# Shaping a minibinder for Craniofacial development protein 2-like

The target is Craniofacial development protein 2-like, from Bilateria, and the sequence here may be a single domain of it. Its binding site centres on a β-strand that offers backbone hydrogen bonds amid hydrophobic and charged side chains.

Target sequence: MGDFNAKAGQKEDETEICVGTYGYGERNERGAKMIQFTLQNGLYVMNTFFKKHPNRKWTWASPDGITKNEIDFIMTDKKWIIRDVQVLGEFSIGSDHRIVRTRIEFNLKSERRKMIRKRT

Starting binder, 71 residues: PLYDVYTQGGIITVQALDDRNLRLVYLDRHFYIYDKNGNQLDRFSDSDAERYARKYPNLRSPFEIARLFAQ

Structure prediction before any mutation:
Amino acid sequence: MGDFNAKAGQKEDETEICVGTYGYGERNERGAKMIQFTLQNGLYVMNTFFKKHPNRKWTWASPDGITKNEIDFIMTDKKWIIRDVQVLGEFSIGSDHRIVRTRIEFNLKSERRKMIRKRT
Amino acid sequence: PLYDVYTQGGIITVQALDDRNLRLVYLDRHFYIYDKNGNQLDRFSDSDAERYARKYPNLRSPFEIARLFAQ
Repeated sequence: MGDFNAKAGQKEDETEICVGTYGYGERNERGAKMIQFTLQNGLYVMNTFFKKHPNRKWTWASPDGITKNEIDFIMTDKKWIIRDVQVLGEFSIGSDHRIVRTRIEFNLKSERRKMIRKRT
Repeated sequence: PLYDVYTQGGIITVQALDDRNLRLVYLDRHFYIYDKNGNQLDRFSDSDAERYARKYPNLRSPFEIARLFAQ
């Protein structure tokens, strides 16, 4: 099975709540399918909600360095638990993908209060 | 509290389990279950998830399988 890399791009209209405005590059066909899947399943492509310098958005570069894509994503069903998504520019030996640091909030007191309020 | 997760390549999904005290993280072909304090309670691979899916044929999502281990 071949893995086509999905490119999310940016929100194309206000119905696309699963994708933000800060995605890098242009959406492709695989990306469109990924966006439909995330929308149908209540997921958010969190990379696209954090504004970063363009050179800090792409996660993969082709061997010749000409093509650069954002194809490695952090998805969640709850936007507020992801506090940041940061691409680290350092290269790892033996990989053409950049390291992505994701800051995740585990705050159970806040989570319990949100659930209680929804019931009332 | 805040936790940093480092990944290299692929798509990671962070999803709350129906039990609000636990978090499921998929990373590097493994599923990790964390408690409310960020302690890792369990870890199982894609292979483990496939084996468990065959044992529990009505559970098709790795997240549904993880709920069996989070109890």

All structures and binding effects described here are computed predictions, not laboratory measurements.

Initially, the binder's first strand pairs with the target from Val100 to Phe106, while its second runs along target Phe73 to Lys78. Each variant makes swaps in the best design so far and is compared with it.

## The paired strands and nearby loops

Following Tyr6Leu and Gly10Pro, the binder is predicted to bind less tightly. Tyr6 originally rests against target Leu88, Ile99 and Arg101, and the Gly10 backbone bonds to target Asp72 and Phe73. The variant cannot be placed reliably, so its contacts offer no explanation.

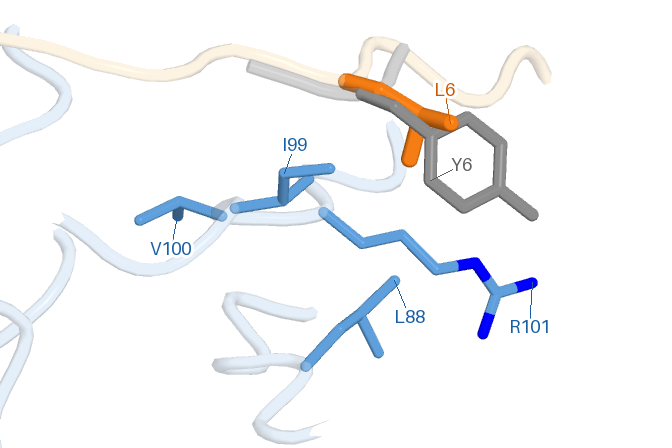
Tyr6Leu, with the old side chain gray, the new one orange, and target Leu88, Ile99, Val100 and Arg101 blue. The close-ups each come from a single predicted structure, whose polar contacts are dashed; the text follows the consensus of the predictions, so the two can differ.

Predicted binding after Ala16Lys and Arg20Met remains comparable. Position 16 loses its contact with target Lys78, and position 20 has no lasting partner before or after. The binder shifts and sheds contacts with target Thr76, Asp77 and Phe106 at no apparent cost.

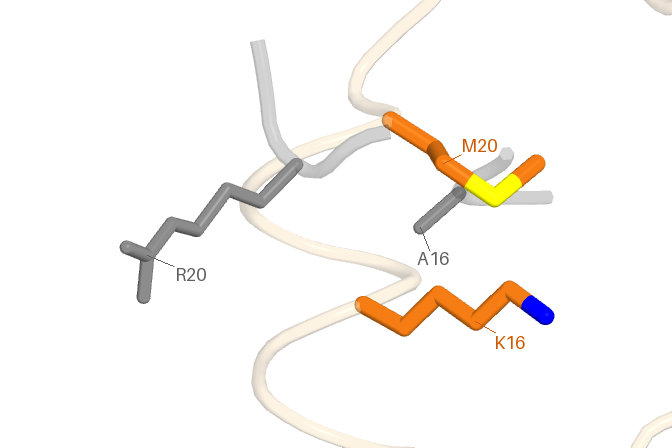
Ala16Lys and Arg20Met, with the old binder overlaid on the new pose and no target residue close enough to draw.

The Leu2Met and Tyr6Phe variant is expected to bind about as strongly as the starting design. The pose shifts, Met2 also reaches target Arg103, and binder Asp4 gains a salt bridge to target Arg101. Phe6 keeps the tyrosine's partners, suggesting that the hydroxyl is dispensable.

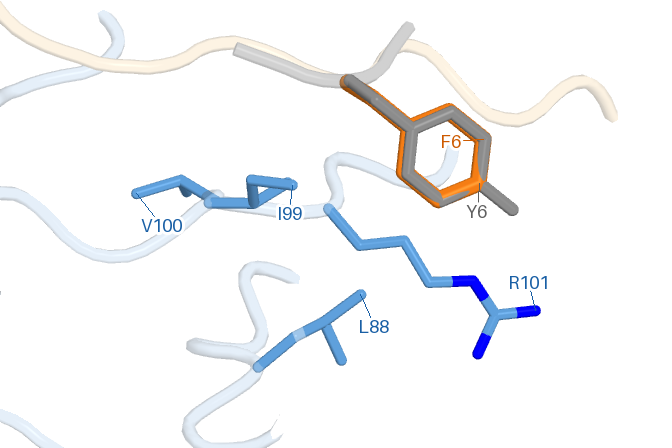
Tyr6Phe beside target Leu88, Ile99, Val100 and Arg101.

Tyr3Ala with Gly10Pro makes no appreciable difference to computed binding. Ala3 retains the backbone bond to target Ile104 and still touches Phe106. Pro10, lacking an amide hydrogen, loses the bond to target Asp72 but keeps that to Phe73. Proline's acceptance here casts suspicion on Leu6 in the first variant.

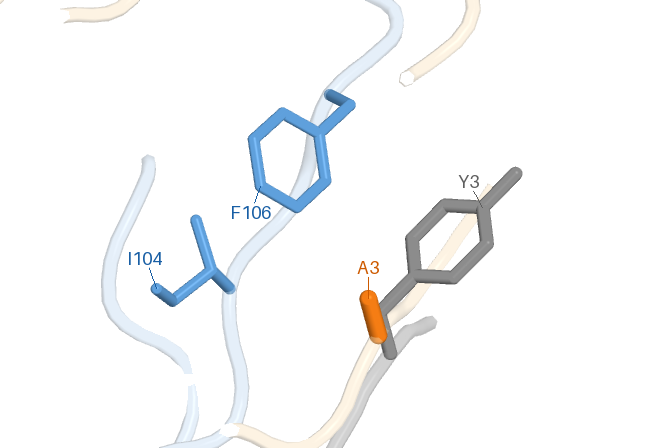
Tyr3Ala beside target Ile104 and Phe106.

Carrying Val14Leu and Gln15Phe, the binder is expected to bind like the starting design. The pose shifts, but Leu14 preserves valine's backbone bonds and its contact with target Ile104. Phe15 stays against target Asp77 and adds Leu43, a hydrophobic contact that brings no evident gain.

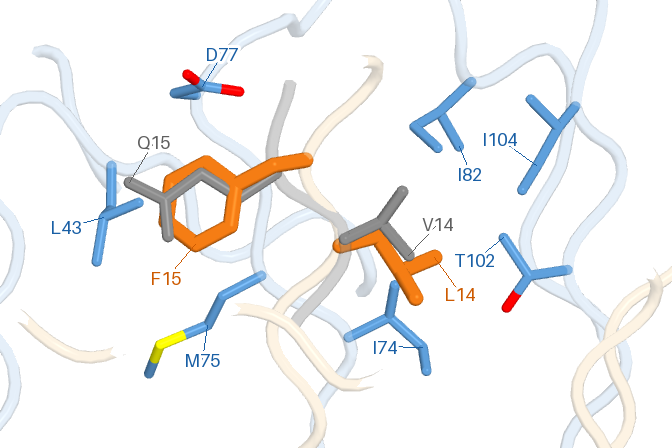
Val14Leu and Gln15Phe among target residues including Leu43, Met75, Asp77 and Ile104.

In the Asp4Tyr and Tyr6Leu variant, modelled binding is weaker. No dependable pose emerges. Neutral tyrosine cannot replace Asp4's salt bridge to target Arg103, but Leu6 is already suspect, so either swap could be responsible.

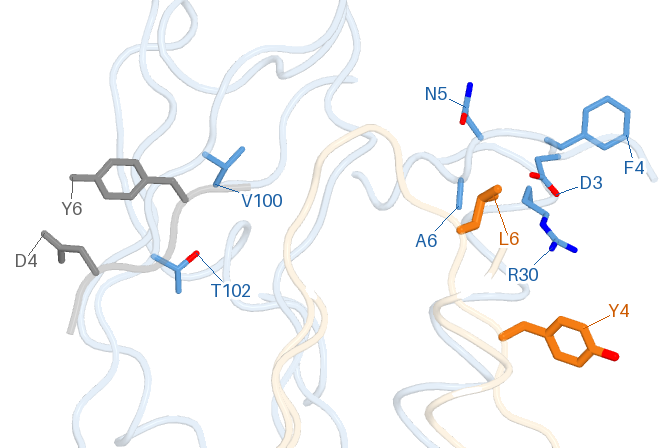
Asp4Tyr and Tyr6Leu overlaid on the earlier pose, with target residues including Arg30, Val100 and Thr102.

Following Tyr6Glu and Val14Tyr, the binder is predicted to hold about as tightly as before. Glu6 trades contact with target Leu88 for a salt bridge to Arg101, while Tyr14 adds target Ile74. Position 6 apparently need not be aromatic.

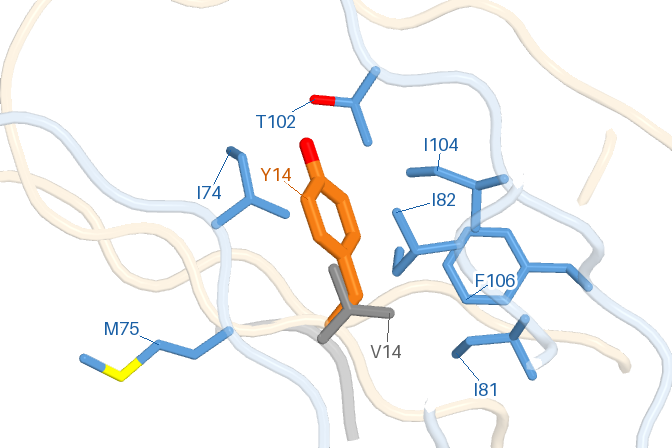
Val14Tyr among target residues including Ile74, Met75 and Ile104.

Computed binding after Tyr3Asp and Asp4His deteriorates. The swaps remove the ring lying against target Phe106 and the acid paired with target Arg103. With no trustworthy pose the cause is uncertain, although the earlier tolerance of Ala3 argues against ring loss alone.

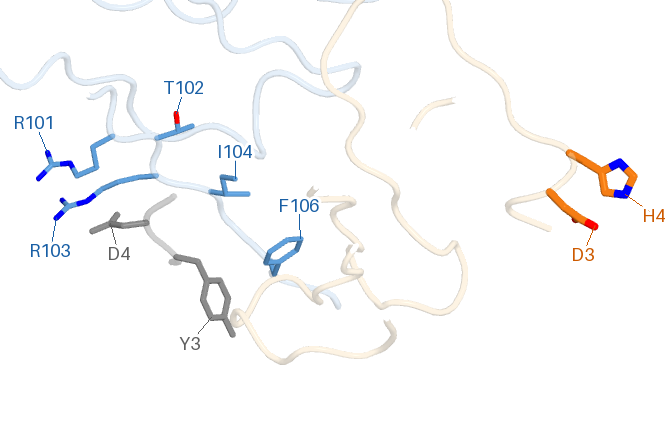
Tyr3Asp and Asp4His overlaid on the earlier pose, beside target Arg101, Thr102, Arg103, Ile104 and Phe106.

The Tyr3Trp and Val5Asp variant is predicted to bind less strongly. Its placement is unresolved. Val5 normally lies against target Ile104, where a short, charged aspartate may be costly to shield from water, but tryptophan's bulk near target Phe106 could also matter.

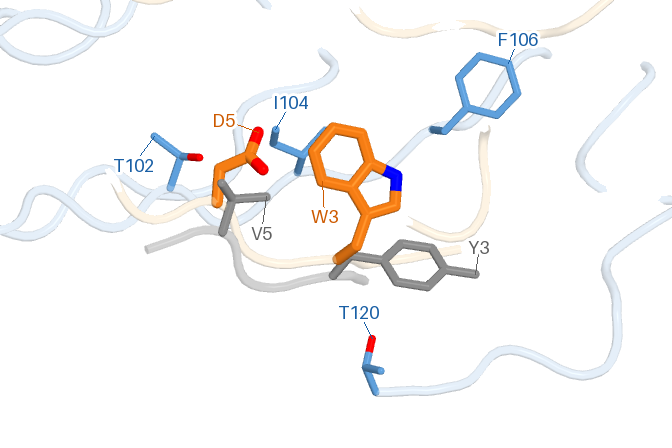
Tyr3Trp and Val5Asp with target residues including Thr102, Ile104 and Phe106.

Val5Arg with Asn21Phe leaves modelled binding about the same. Arg5 keeps the backbone bond to target Thr102 and the contact with Ile104, perhaps because its long hydrocarbon stem holds the charge clear. Position 21 goes from grazing target Leu108 and Arg112 to resting on Ile81.

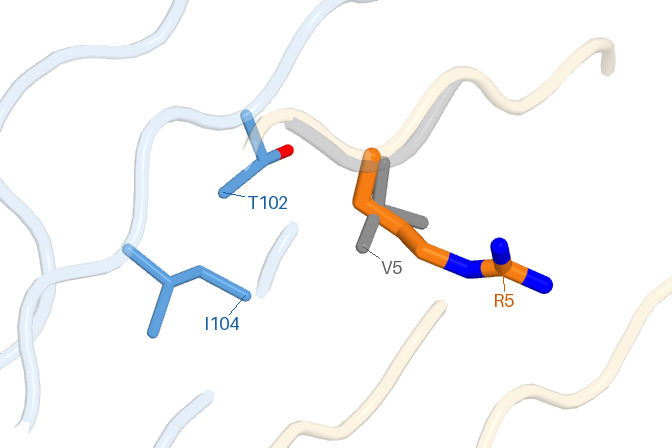
Val5Arg beside target Thr102 and Ile104.

Carrying Tyr6Gln and Arg20Ile, the binder is predicted to bind far better, and becomes the best design so far. Gln6 keeps target Ile99 and Arg101 but releases Leu88, while Ile20 makes no persistent contact. Elsewhere, binder Val14 gains a backbone bond to target Asp77, and binder Asp18 a salt bridge to target Lys78. The benefit may thus be indirect, and neither swap can be credited alone. Both are carried forward.

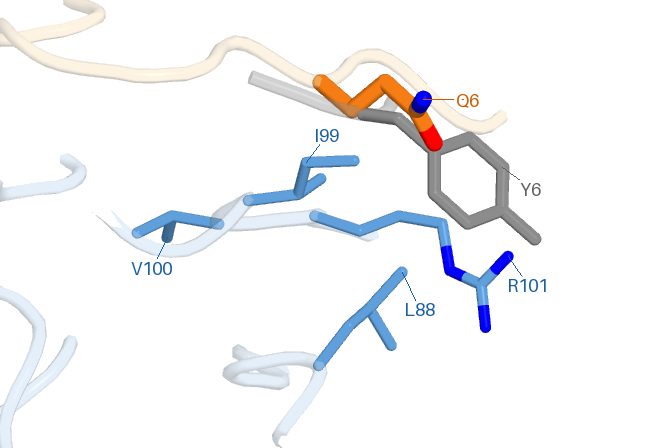
Tyr6Gln beside target Leu88, Ile99, Val100 and Arg101.

## The third strand, the loops and the second strand

In the Arg23Gln and Lys36Ser variant, predicted binding is far weaker. Beforehand, Arg23 lies against target Ile81 and Phe106 and bonds to the Glu105 backbone, whereas Lys36 only brushes target Phe106. That makes arginine the likelier loss, though the variant yields no reliable pose to check.

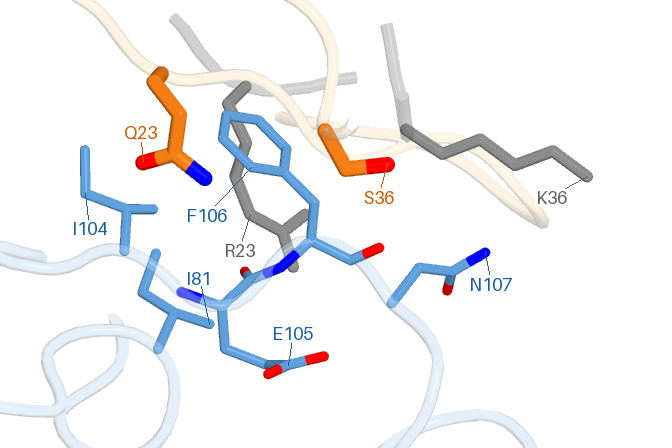
Arg23Gln and Lys36Ser overlaid on the earlier pose, with target residues including Ile81, Glu105 and Phe106.

Following Gly10Tyr and Thr13Leu, the binder is expected to bind far less tightly. Gly10 sits in the turn by target Asp72 and Phe73, and Thr13 touches target Met75. A large ring may crowd a turn that accepted proline, but the pose is uncertain and Leu13 may contribute.

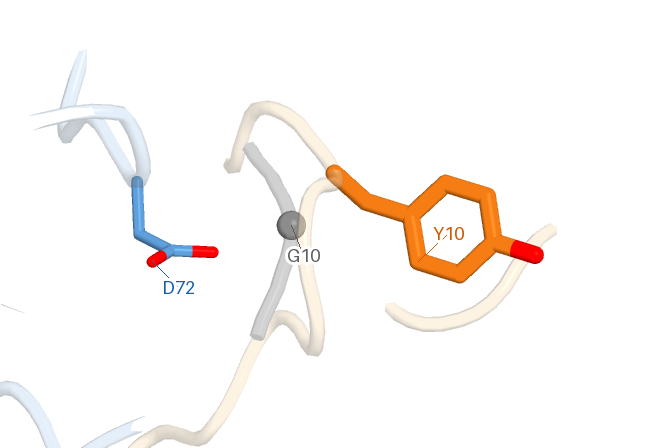
Gly10Tyr beside target Asp72.

## The second helix and the first strand

Predicted binding after Gln15Lys and Ser61Glu improves greatly, and both swaps join the best design so far. Position 15 lets go of target Asp77. Where Ser61 had no stable partner, Glu61 meets target Phe106, Asn107 and Leu108 and bonds to the Leu108 backbone. The binder shifts, so that its second helix lies on the target and its second strand no longer does. This rearrangement may matter more than any single contact.

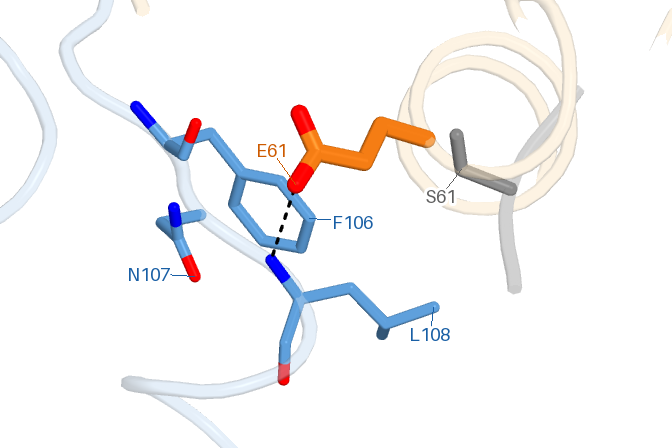
Ser61Glu beside target Phe106, Asn107 and Leu108, with the old binder overlaid on the new pose.

The Val5Ala and Leu68Val variant is expected to bind far less strongly. Ala5 keeps the backbone bond to target Thr102, but Val68 only skims target Lys78, which leucine pressed against. Alanine favors strands less than valine does, and valine favors helices less than leucine does, so both elements may be destabilized.

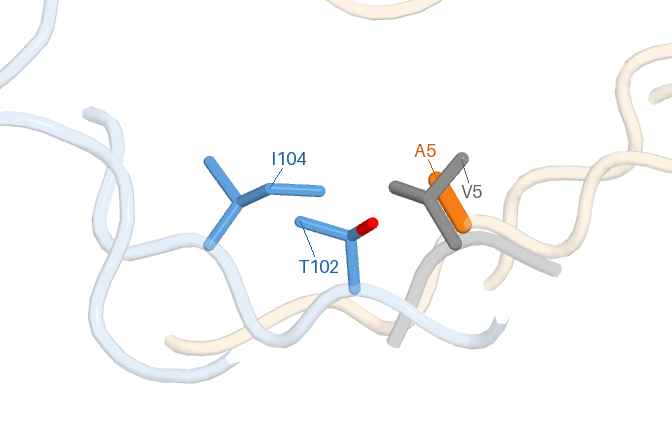
Val5Ala beside target Thr102 and Ile104.

Tyr3Arg with Leu68Met impairs computed binding. Arg3 preserves the backbone pairing but loses tyrosine's packing against target Ile104 and Phe106. Met68 leaves target Lys78 for Phe106, Lys114 and Ile116, and binder Ile65 loses target Ile104. Poorer coverage of that isoleucine is a plausible cause.

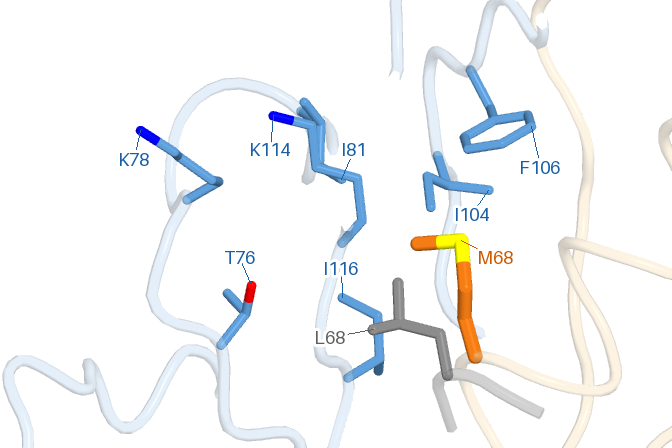
Leu68Met among target residues including Lys78, Phe106, Lys114 and Ile116.

Carrying Gln8Asp and Glu64Gln, the binder is predicted to bind worse. Gln64 keeps glutamate's contacts with target Phe106 and Leu108. The shorter Asp8 still touches target Ile99 but loses hydrogen bonds to Ser92 and the His97 backbone, which points toward position 8.

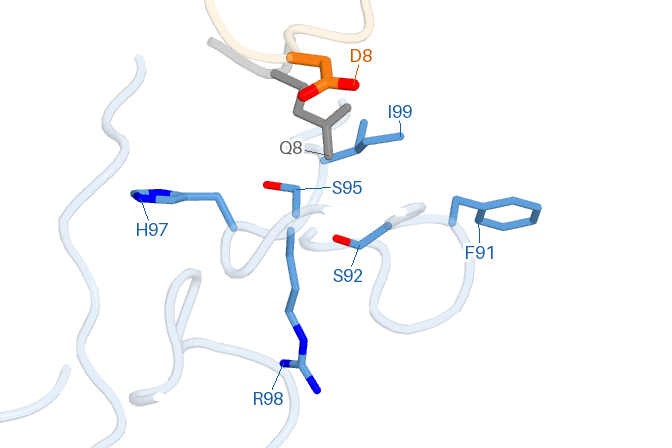
Gln8Asp among target residues including Ser92, His97 and Ile99.

In the Leu2Ile and Glu61Ala variant, modelled binding is about as strong as in the best design so far, which stays unchanged. Ile2 keeps target Glu105 and adds Arg103, while Ala61 retains only target Phe106. Unless Ile2 compensates, glutamate's additional contacts seem dispensable.

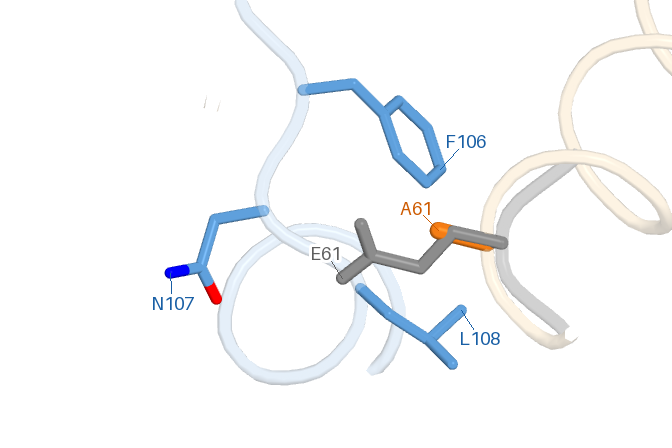
Glu61Ala beside target Phe106, Asn107 and Leu108.

Following Tyr3Trp and Gln8Asp, the binder is predicted to bind far less tightly. Trp3 keeps tyrosine's contacts and adds a bond to the target Phe106 backbone. Asp8 reaches target Ser92 this time but again misses His97, and binder Asp4 loses its salt bridge to target Arg103. These losses may outweigh the added bond.

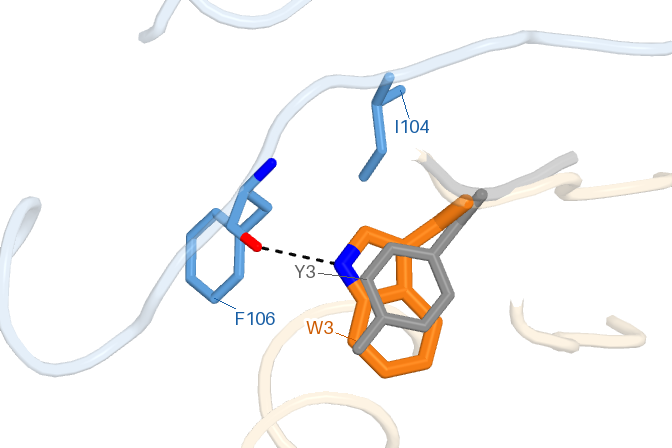
Tyr3Trp beside target Ile104 and Phe106.

## The whole interface

The best design overall carries Tyr6Gln, Gln15Lys, Arg20Ile and Ser61Glu. It is predicted to bind far better than the starting design, with a confidently modelled interface.

Final sequence: PLYDVQTQGGIITVKALDDINLRLVYLDRHFYIYDKNGNQLDRFSDSDAERYARKYPNLREPFEIARLFAQ

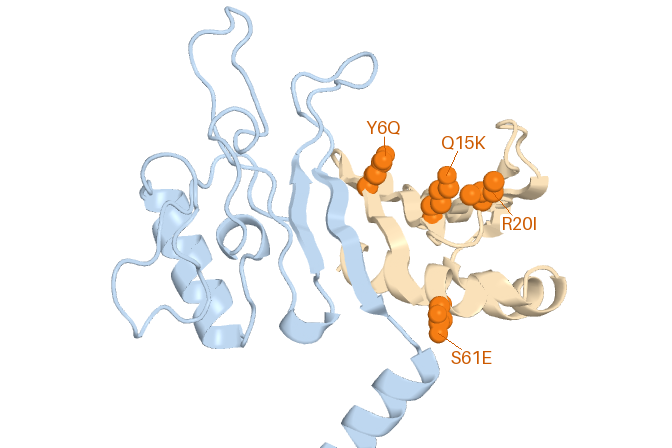
The final complex, with the target pale blue, the binder pale orange and side chains that differ from the start as orange spheres.

The predictions favor a binder whose first strand pairs with target Val100 to Phe106 through the backbones of positions 1, 3, 5 and 7. Along it, they favor Tyr3 against target Ile104 and Phe106, an acidic Asp4 by target Arg103, and a strand-forming Val5. Gln6 lies across target Ile99 and Arg101, and Gln8 supplies an amide able to reach target Ser92 and the His97 backbone.

On the binder's second helix, the favored design has hydrophobic Ile65 and Phe69 covering the patch around target Ile104, and Leu68 against target Lys78. Binder Glu61 and Glu64 border target Phe106 and Leu108, although alanine appears to serve at 61.

The predictions disfavor variants with leucine at binder position 6, aspartate at 3, 5 or 8, arginine or tryptophan at 3, or alanine at 5. The same goes for those replacing Asp4, Arg23 or Leu68, or combining Tyr10 with Leu13. Because every swap comes with a partner, these preferences for individual positions remain inferences.